# Tracing a minibinder's interface with YkgV

The target is protein YkgV from Escherichia coli.

Target sequence: MSAFKLPDTSQSQLISTAELAKIISYKSQTIRKWLCQDKLPEGLPRPKQINGRHYWLRKDVLDFIDTFSVRESL

Starting minibinder: NDEEDAEGYPSPELQEYLVDKIRRQLNLLTDLYVERFGLSEEERRRLERMVDRKIERYERNPPRSFLGYVRRFKRNLREMKRFVRRVMRRRAQQ

Computed backbone of the complex, before any changes:
Amino acid sequence: MSAFKLPDTSQSQLISTAELAKIISYKSQTIRKWLCQDKLPEGLPRPKQINGRHYWLRKDVLDFIDTFSVRESL
Amino acid sequence: NDEEDAEGYPSPELQEYLVDKIRRQLNLLTDLYVERFGLSEEERRRLERMVDRKIERYERNPPRSFLGYVRRFKRNLREMKRFVRRVMRRRAQQ
């Protein structure tokens, strides 16, 4: 299974709201709305705030993309 | 509705990755159900055909958003569980 590549970023370990939006093909405003309403999709943890901006760990974004698991079905 | 909020279909690269991941997970679930519930060869083949049809649908009629893939995955899991429940009910009646 080939690994999915995230876009090149200036902070390879942190993913901004705009970068996440690009990765999953949503508008940045949609992700900001999810944050404001405290209604992030299942599997996407709340981001860190660094200097007033929201960032996700690269690992958390990759885990979110790989949310497909059958263990809970058993 | 996340499909109304999506900017478009996921990239072709992401789509291919997701379908491959989903295929592997549904095949794993088939194996787990066969092992846990002792499904017959015919019951295994029925599950395999279900998985094949589900993957074909992902390819021919892809979800319009990433969260659409997640929702359909959850629906597909429920459908496979329902099949196994029907098998177990038939055994309890025999």

All structures and binding outcomes described here come from computation, and none has been measured.

## The binder's helices and opening loop

The first design combines the binder swaps E13A, K21R, Y33L and V70A. In helix 1, E13 grazes target F4, K21 rests on target F68, and Y33 lies against target L74. In helix 3, V70 meets target T67 and F68.

For predicted binding, the set is inconsequential, so the starting design remains the parent sequence. R21 forms a salt bridge with target D66 and hydrogen-bonds to the backbone of target D66 and F68, while L33 loses target L74 and A70 keeps only target F68. Gains may offset losses, or each swap may matter little.

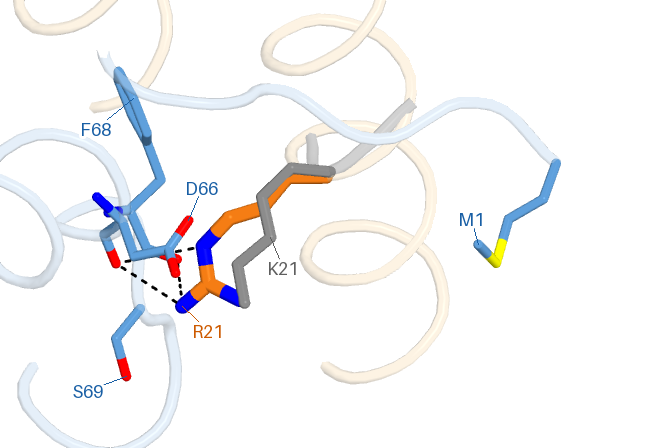
K21R, with the old side chain in gray, the new one in orange, and target M1, D66, F68 and S69 in blue. These views use one predicted model apiece and draw its polar contacts as dashes; the discussion ignores those that don't recur across predictions.

L67Y changes a helix 3 leucine that nestles among target Y26, W34 and P41. The swap is predicted to destabilize the complex severely and is discarded. No reliable pose emerges, so there are no new contacts to read. A plausible inference is that this hydrophobic patch accommodates leucine but not a longer, rigid ring with a polar tip.

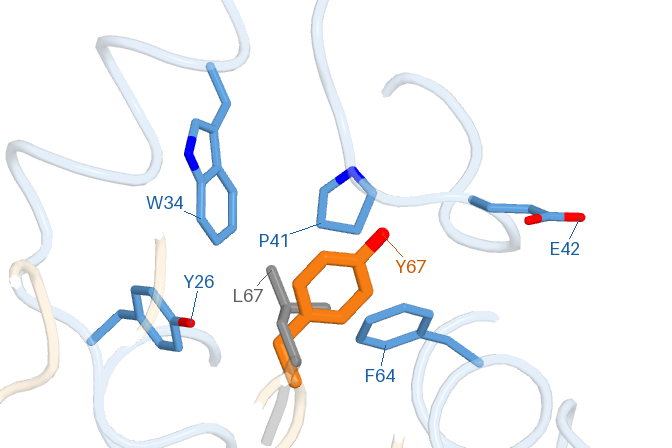
L67Y beside target Y26, W34, P41, E42 and F64.

D2E lengthens an acidic residue in the binder's opening loop that only brushes target Y26. In modelled binding, the design is on par with the parent sequence, which stays unchanged. E2 reaches target W34, but a contact made from a probably mobile chain end may be worth little.

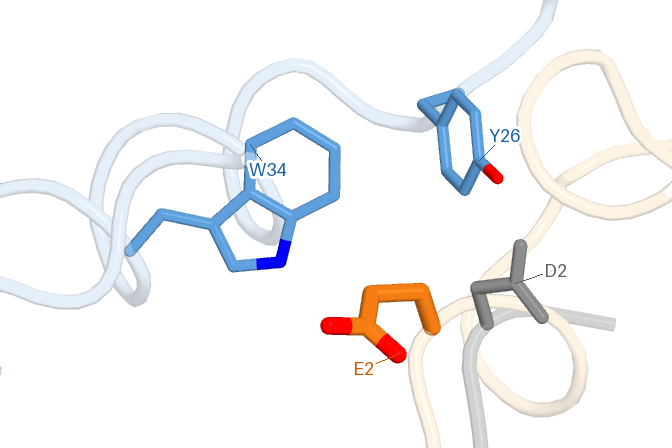
D2E with target Y26 and W34.

E7T alters the same loop, where E7 lies against target Y26 and K27 and shares a backbone-to-backbone hydrogen bond with target S25. Grafting it onto the parent sequence improves the predicted grip, and T7 is carried forward.

Threonine keeps those contacts, packs against target S25 and adds a hydrogen bond to its backbone. Binder L67 also gains a backbone hydrogen bond to target Y26. Threonine holds its hydroxyl close to the main chain, which probably suits two loops running close together.

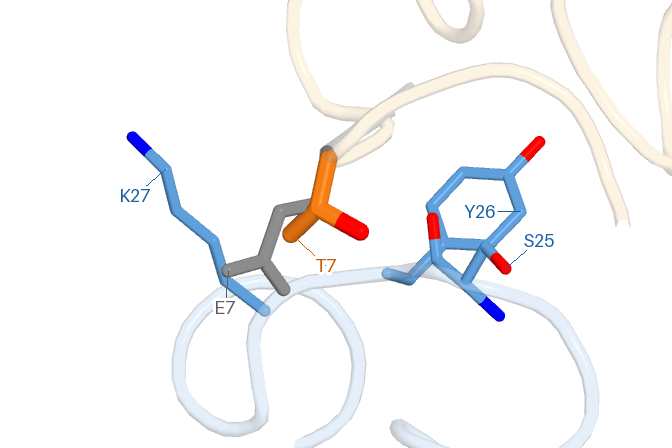
E7T alongside target S25, Y26 and K27.

## Around the target's N-terminus and its I65–F68 stretch

Y17I replaces a helix 1 tyrosine that touches target A3, F4, I65 and D66 and hydrogen-bonds to that aspartate. For computed binding, the swap is very harmful and is dropped. I17 retains only target F4, and a new salt bridge from binder K21 to target D66 does not make up the difference. Isoleucine is hydrophobic, but it seems to lack the reach and the hydroxyl needed to span these two parts of the target.

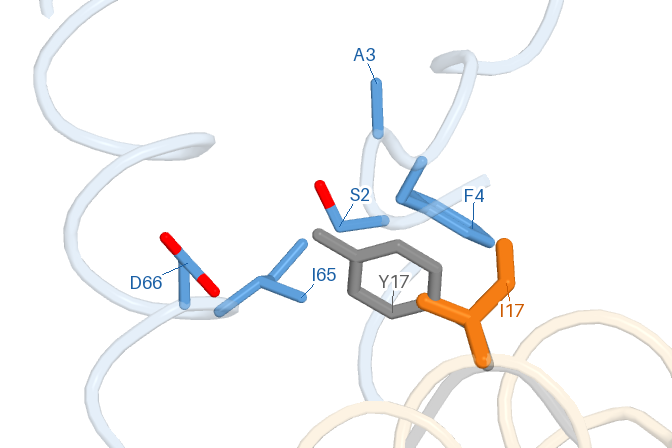
Y17I with target S2, A3, F4, I65 and D66.

Y17N puts a small polar residue in place of the same bridging tyrosine. The modelled complex is greatly destabilized, so Y17 stays. The binder cannot be placed with confidence. Taken with isoleucine, this suggests that neither hydrophobicity nor hydrogen-bonding ability is enough in a shorter side chain, whereas tyrosine supplies both at a useful distance.

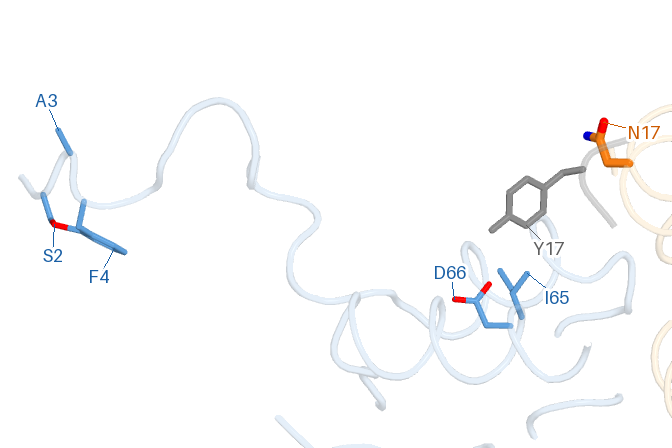
Y17N with target S2, A3, F4, I65 and D66.

The next design joins A6S, E13A, K21R and F66L. Binder A6 touches target Y26, E13 skims target F4, and K21 leans on target D66 and F68. Binder F66, in helix 3, sits among target I24, F64, I65 and F68.

In predicted binding, the result is far inferior to the parent sequence, and nothing is kept. S6 still meets target Y26, A13 stays marginal, and R21 hydrogen-bonds to the target backbone. L66 loses target I65 and F68, while binder Y17 loses target A3 and I65. The missing ring is a reasonable suspect, although this design cannot isolate it.

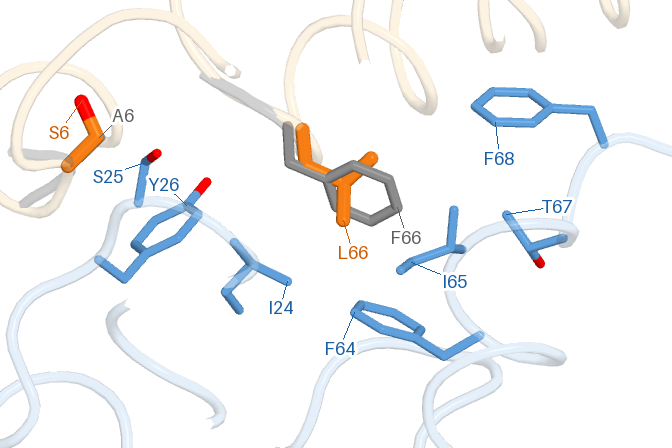
F66L and A6S with target I24, S25, Y26, F64, I65, T67 and F68.

R24M exchanges a helix 1 arginine that lies against target M1. The swap is predicted to stabilize the complex, and M24 joins T7 in the parent sequence. Methionine touches the same target residue, so the contacts do not explain the gain. An uncharged, nonpolar chain may simply be a better neighbor for the target's N-terminal methionine.

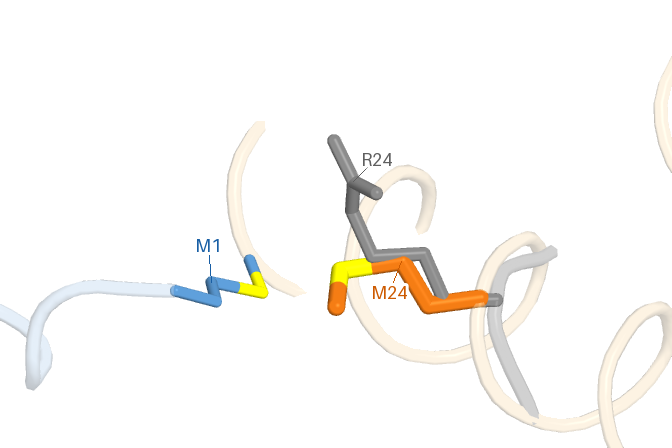
R24M next to target M1.

F66I changes only the binder phenylalanine seated among target I24, F64, I65 and F68. For expected binding, it is highly damaging, and F66 is retained. The prediction settles on no trustworthy arrangement. Both designs with an aliphatic residue here fare badly, which suggests that this hydrophobic cluster needs the breadth of an aromatic ring.

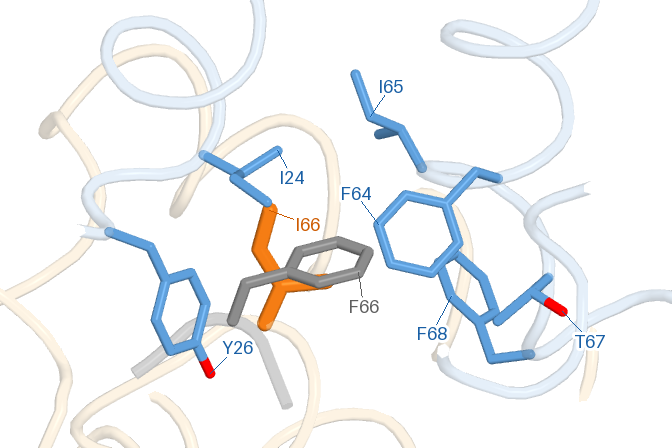
F66I among target I24, Y26, F64, I65, T67 and F68.

K21R now appears alone, replacing a lysine that touches target M1, D66 and F68 in the current parent sequence. It leaves the computed stability of the complex about unchanged and is not adopted. R21 keeps target M1 and forms a salt bridge with target D66, but gives up target F68. The trade seems even, perhaps because surface charges are already well satisfied by water.

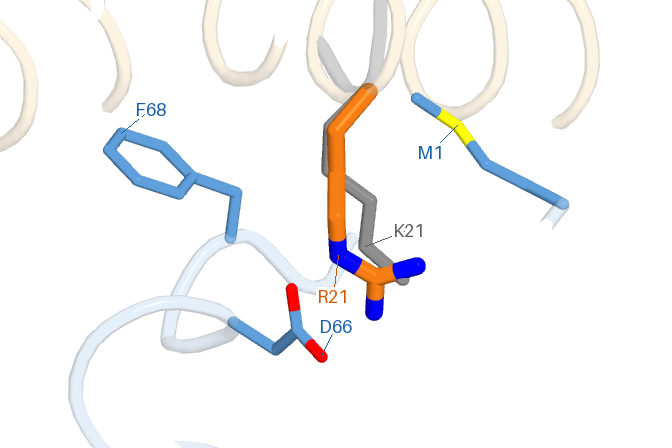
K21R with target M1, D66 and F68.

Another design combines A6W, Y17V, Q25Y and L77Q. Binder A6 rests on target Y26, and Y17 spans target M1, A3, F4, I65 and D66. Binder Q25 contacts target F68 and hydrogen-bonds to the backbone of target V70, while L77 only just reaches target V70 and S73.

As a binder, this design is predicted to be far inferior to the parent sequence, and it is set aside. Its pose is too uncertain to interpret. Given the earlier swaps at position 17, losing the tyrosine could be enough, but the other changes may contribute.

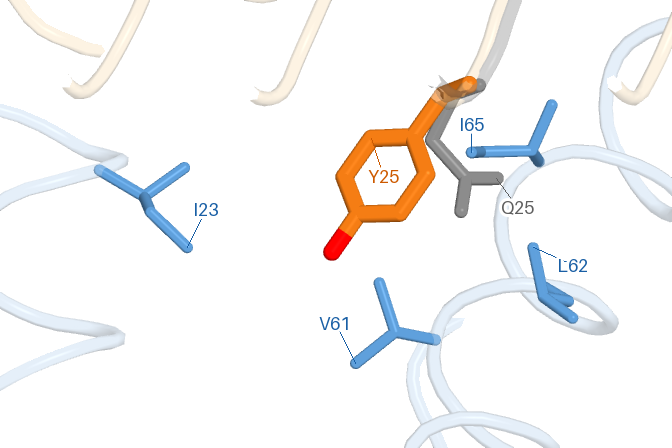
Q25Y, with the old binder laid onto the new pose, and target I23, V61, L62 and I65.

V70A, on its own, trims a valine in the binder's helix 3 that presses on target F68. The swap loosens the predicted grip, so valine stays. A70 still touches target F68, but binder Q25 and F66 lose that ring, and binder L32 loses target L74.

Valine may help hold the surrounding packing in place. The same swap belonged to the neutral first design, so its cost may depend on the rest of the sequence.

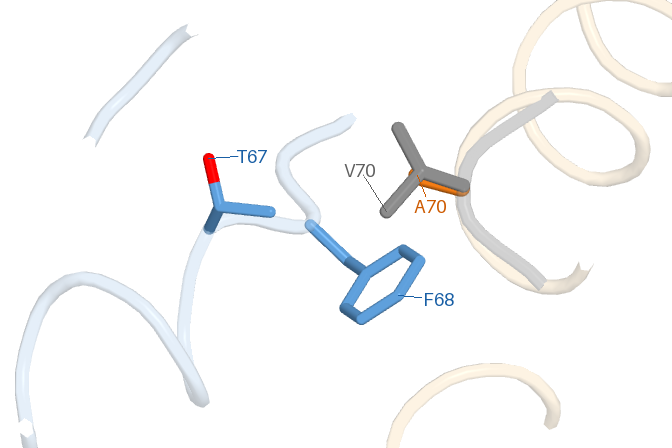
Binder V70A with target T67 and F68.

## The target's S25 loop and the edges of the interface

P10L replaces a proline in the binder's opening loop that lightly touches target S25. For modelled binding, the swap is harmful, and the parent sequence stands. L10 packs against target I24 and makes a backbone hydrogen bond to target S25, and binder D2 and G8 gain contacts too. However, binder D5 loses its salt bridge to target K33, A6 leaves target Y26, and T7 stops packing on target S25. The loop appears to rearrange at a net cost.

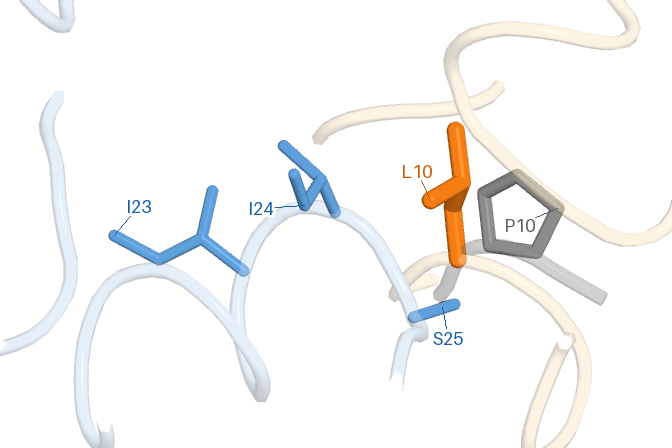
P10L beside target I23, I24 and S25.

D20V removes a helix 1 aspartate that sits against target M1. It strongly destabilizes the predicted complex and is rejected. V20 makes no lasting target contact, binder Y17 and M24 also lose target M1, and binder K21 loses target D66. Valine branches close to the backbone and is a relatively poor helix former, so it may disturb this stretch. The lost charge could matter as well.

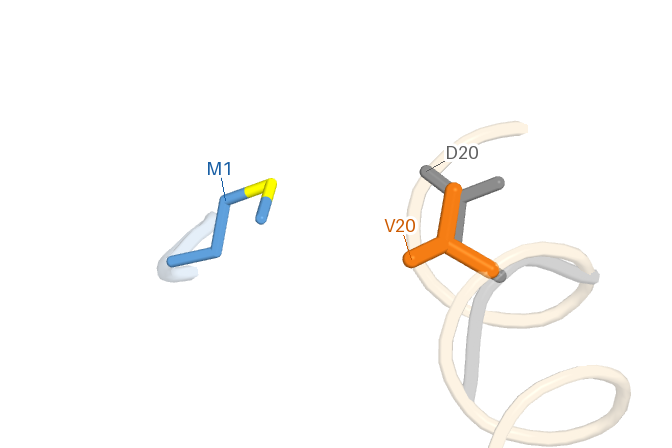
D20V near target M1.

T7E, P10L, M24R and S65P come together next, restoring the starting residues at positions 7 and 24. Binder T7 hydrogen-bonds to target S25 and lies along target S25 to K27, and M24 touches target M1. Binder P10 and S65 merely graze target S25 and Y26, respectively.

In expected binding, this design is slightly superior to the parent sequence and replaces it, with all four swaps kept. E7 retains the backbone pairing with target S25, and R24 has no steady partner. L10 again engages target I24 and S25, while P65 packs against target Y26. Binder F66 gains a backbone-to-backbone hydrogen bond with target I24, L14 reaches target I23, and K21 forms a salt bridge with target D66, although D5 loses its own with target K33.

Proline may stiffen the entry to helix 3 in a way that lets L10 fit. That would reconcile this result with P10L alone, but S65P is never tested separately.

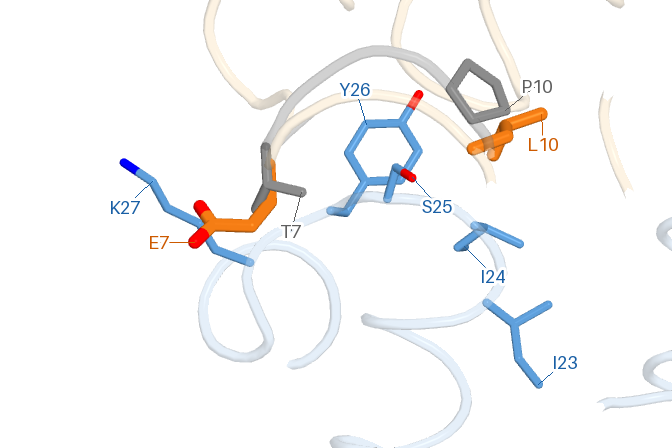
T7E and P10L with target I23, I24, S25, Y26 and K27.

D5N, A6S, L32Y and K81S change the rim of the interface. Binder D5 touches target Y26 and T30, A6 skims target S25 to K27, L32 rests on target L74, and K81 brushes target S73.

Grafting these onto the parent sequence leaves its predicted grip about the same, and they are not retained. N5 keeps target T30 and pairs backbones with target K27, S6 stays marginal, Y32 still meets target L74, and S81 has no stable contact. Binder D2 gains target Y26 and W34, while E7, K21 and L28 lose some packing. These shifts may roughly cancel.

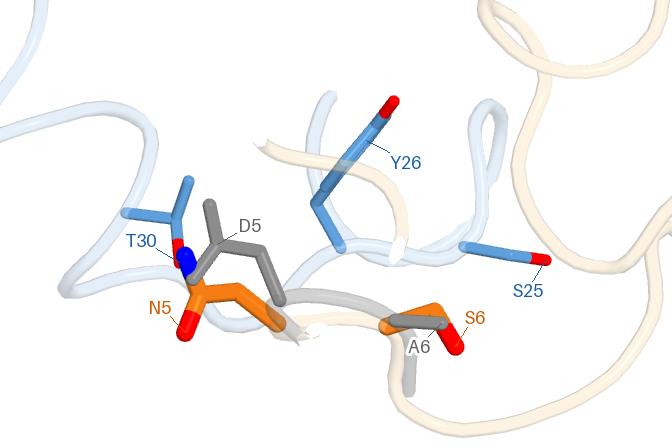
D5N and A6S with target S25, Y26 and T30.

## The interface as a whole

The best design is the one produced by T7E, P10L, M24R and S65P: NDEEDAEGYLSPELQEYLVDKIRRQLNLLTDLYVERFGLSEEERRRLERMVDRKIERYERNPPRPFLGYVRRFKRNLREMKRFVRRVMRRRAQQ

It differs from the start only by P10L and S65P, since E7T and R24M were adopted and later reversed. Its edge over its immediate parent is slight, yet it is predicted to bind far better than the starting design.

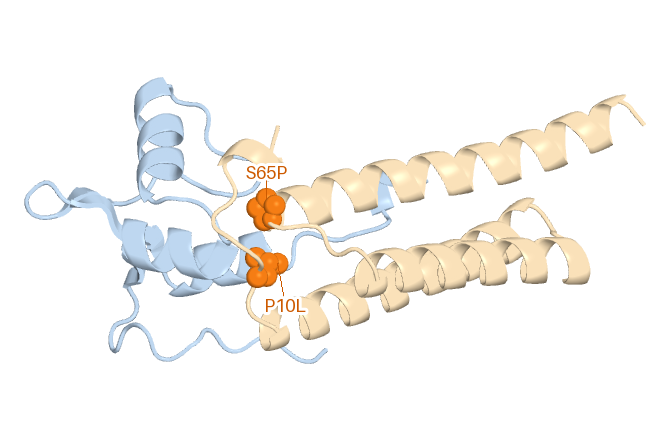
The final complex, with the target in pale blue, the binder in pale orange, and side chains that differ from the start as orange spheres.

The predictions favor a closely fitted hydrophobic center. On the binder, that means tyrosine at 17 to link target F4 and D66, phenylalanine at 66 against target I24, F64, I65 and F68, and leucine at 67 against target Y26, W34 and P41. Valine is preferred to alanine at binder position 70, where it joins binder L18, I22, Y69 and F73 around target F68.

Along target I24 to K27, the predictions favor backbone hydrogen bonds supported by close packing, whether from binder T7 or from L10 together with P65. Binder position 21 accepts lysine or arginine, and methionine at 24 helps in one setting without being essential. The rim tolerates several swaps with no clear gain.

The changes the predictions warn against are shorter side chains at binder position 17, aliphatic ones at 66, tyrosine at 67, valine at 20, and either V70A or P10L alone.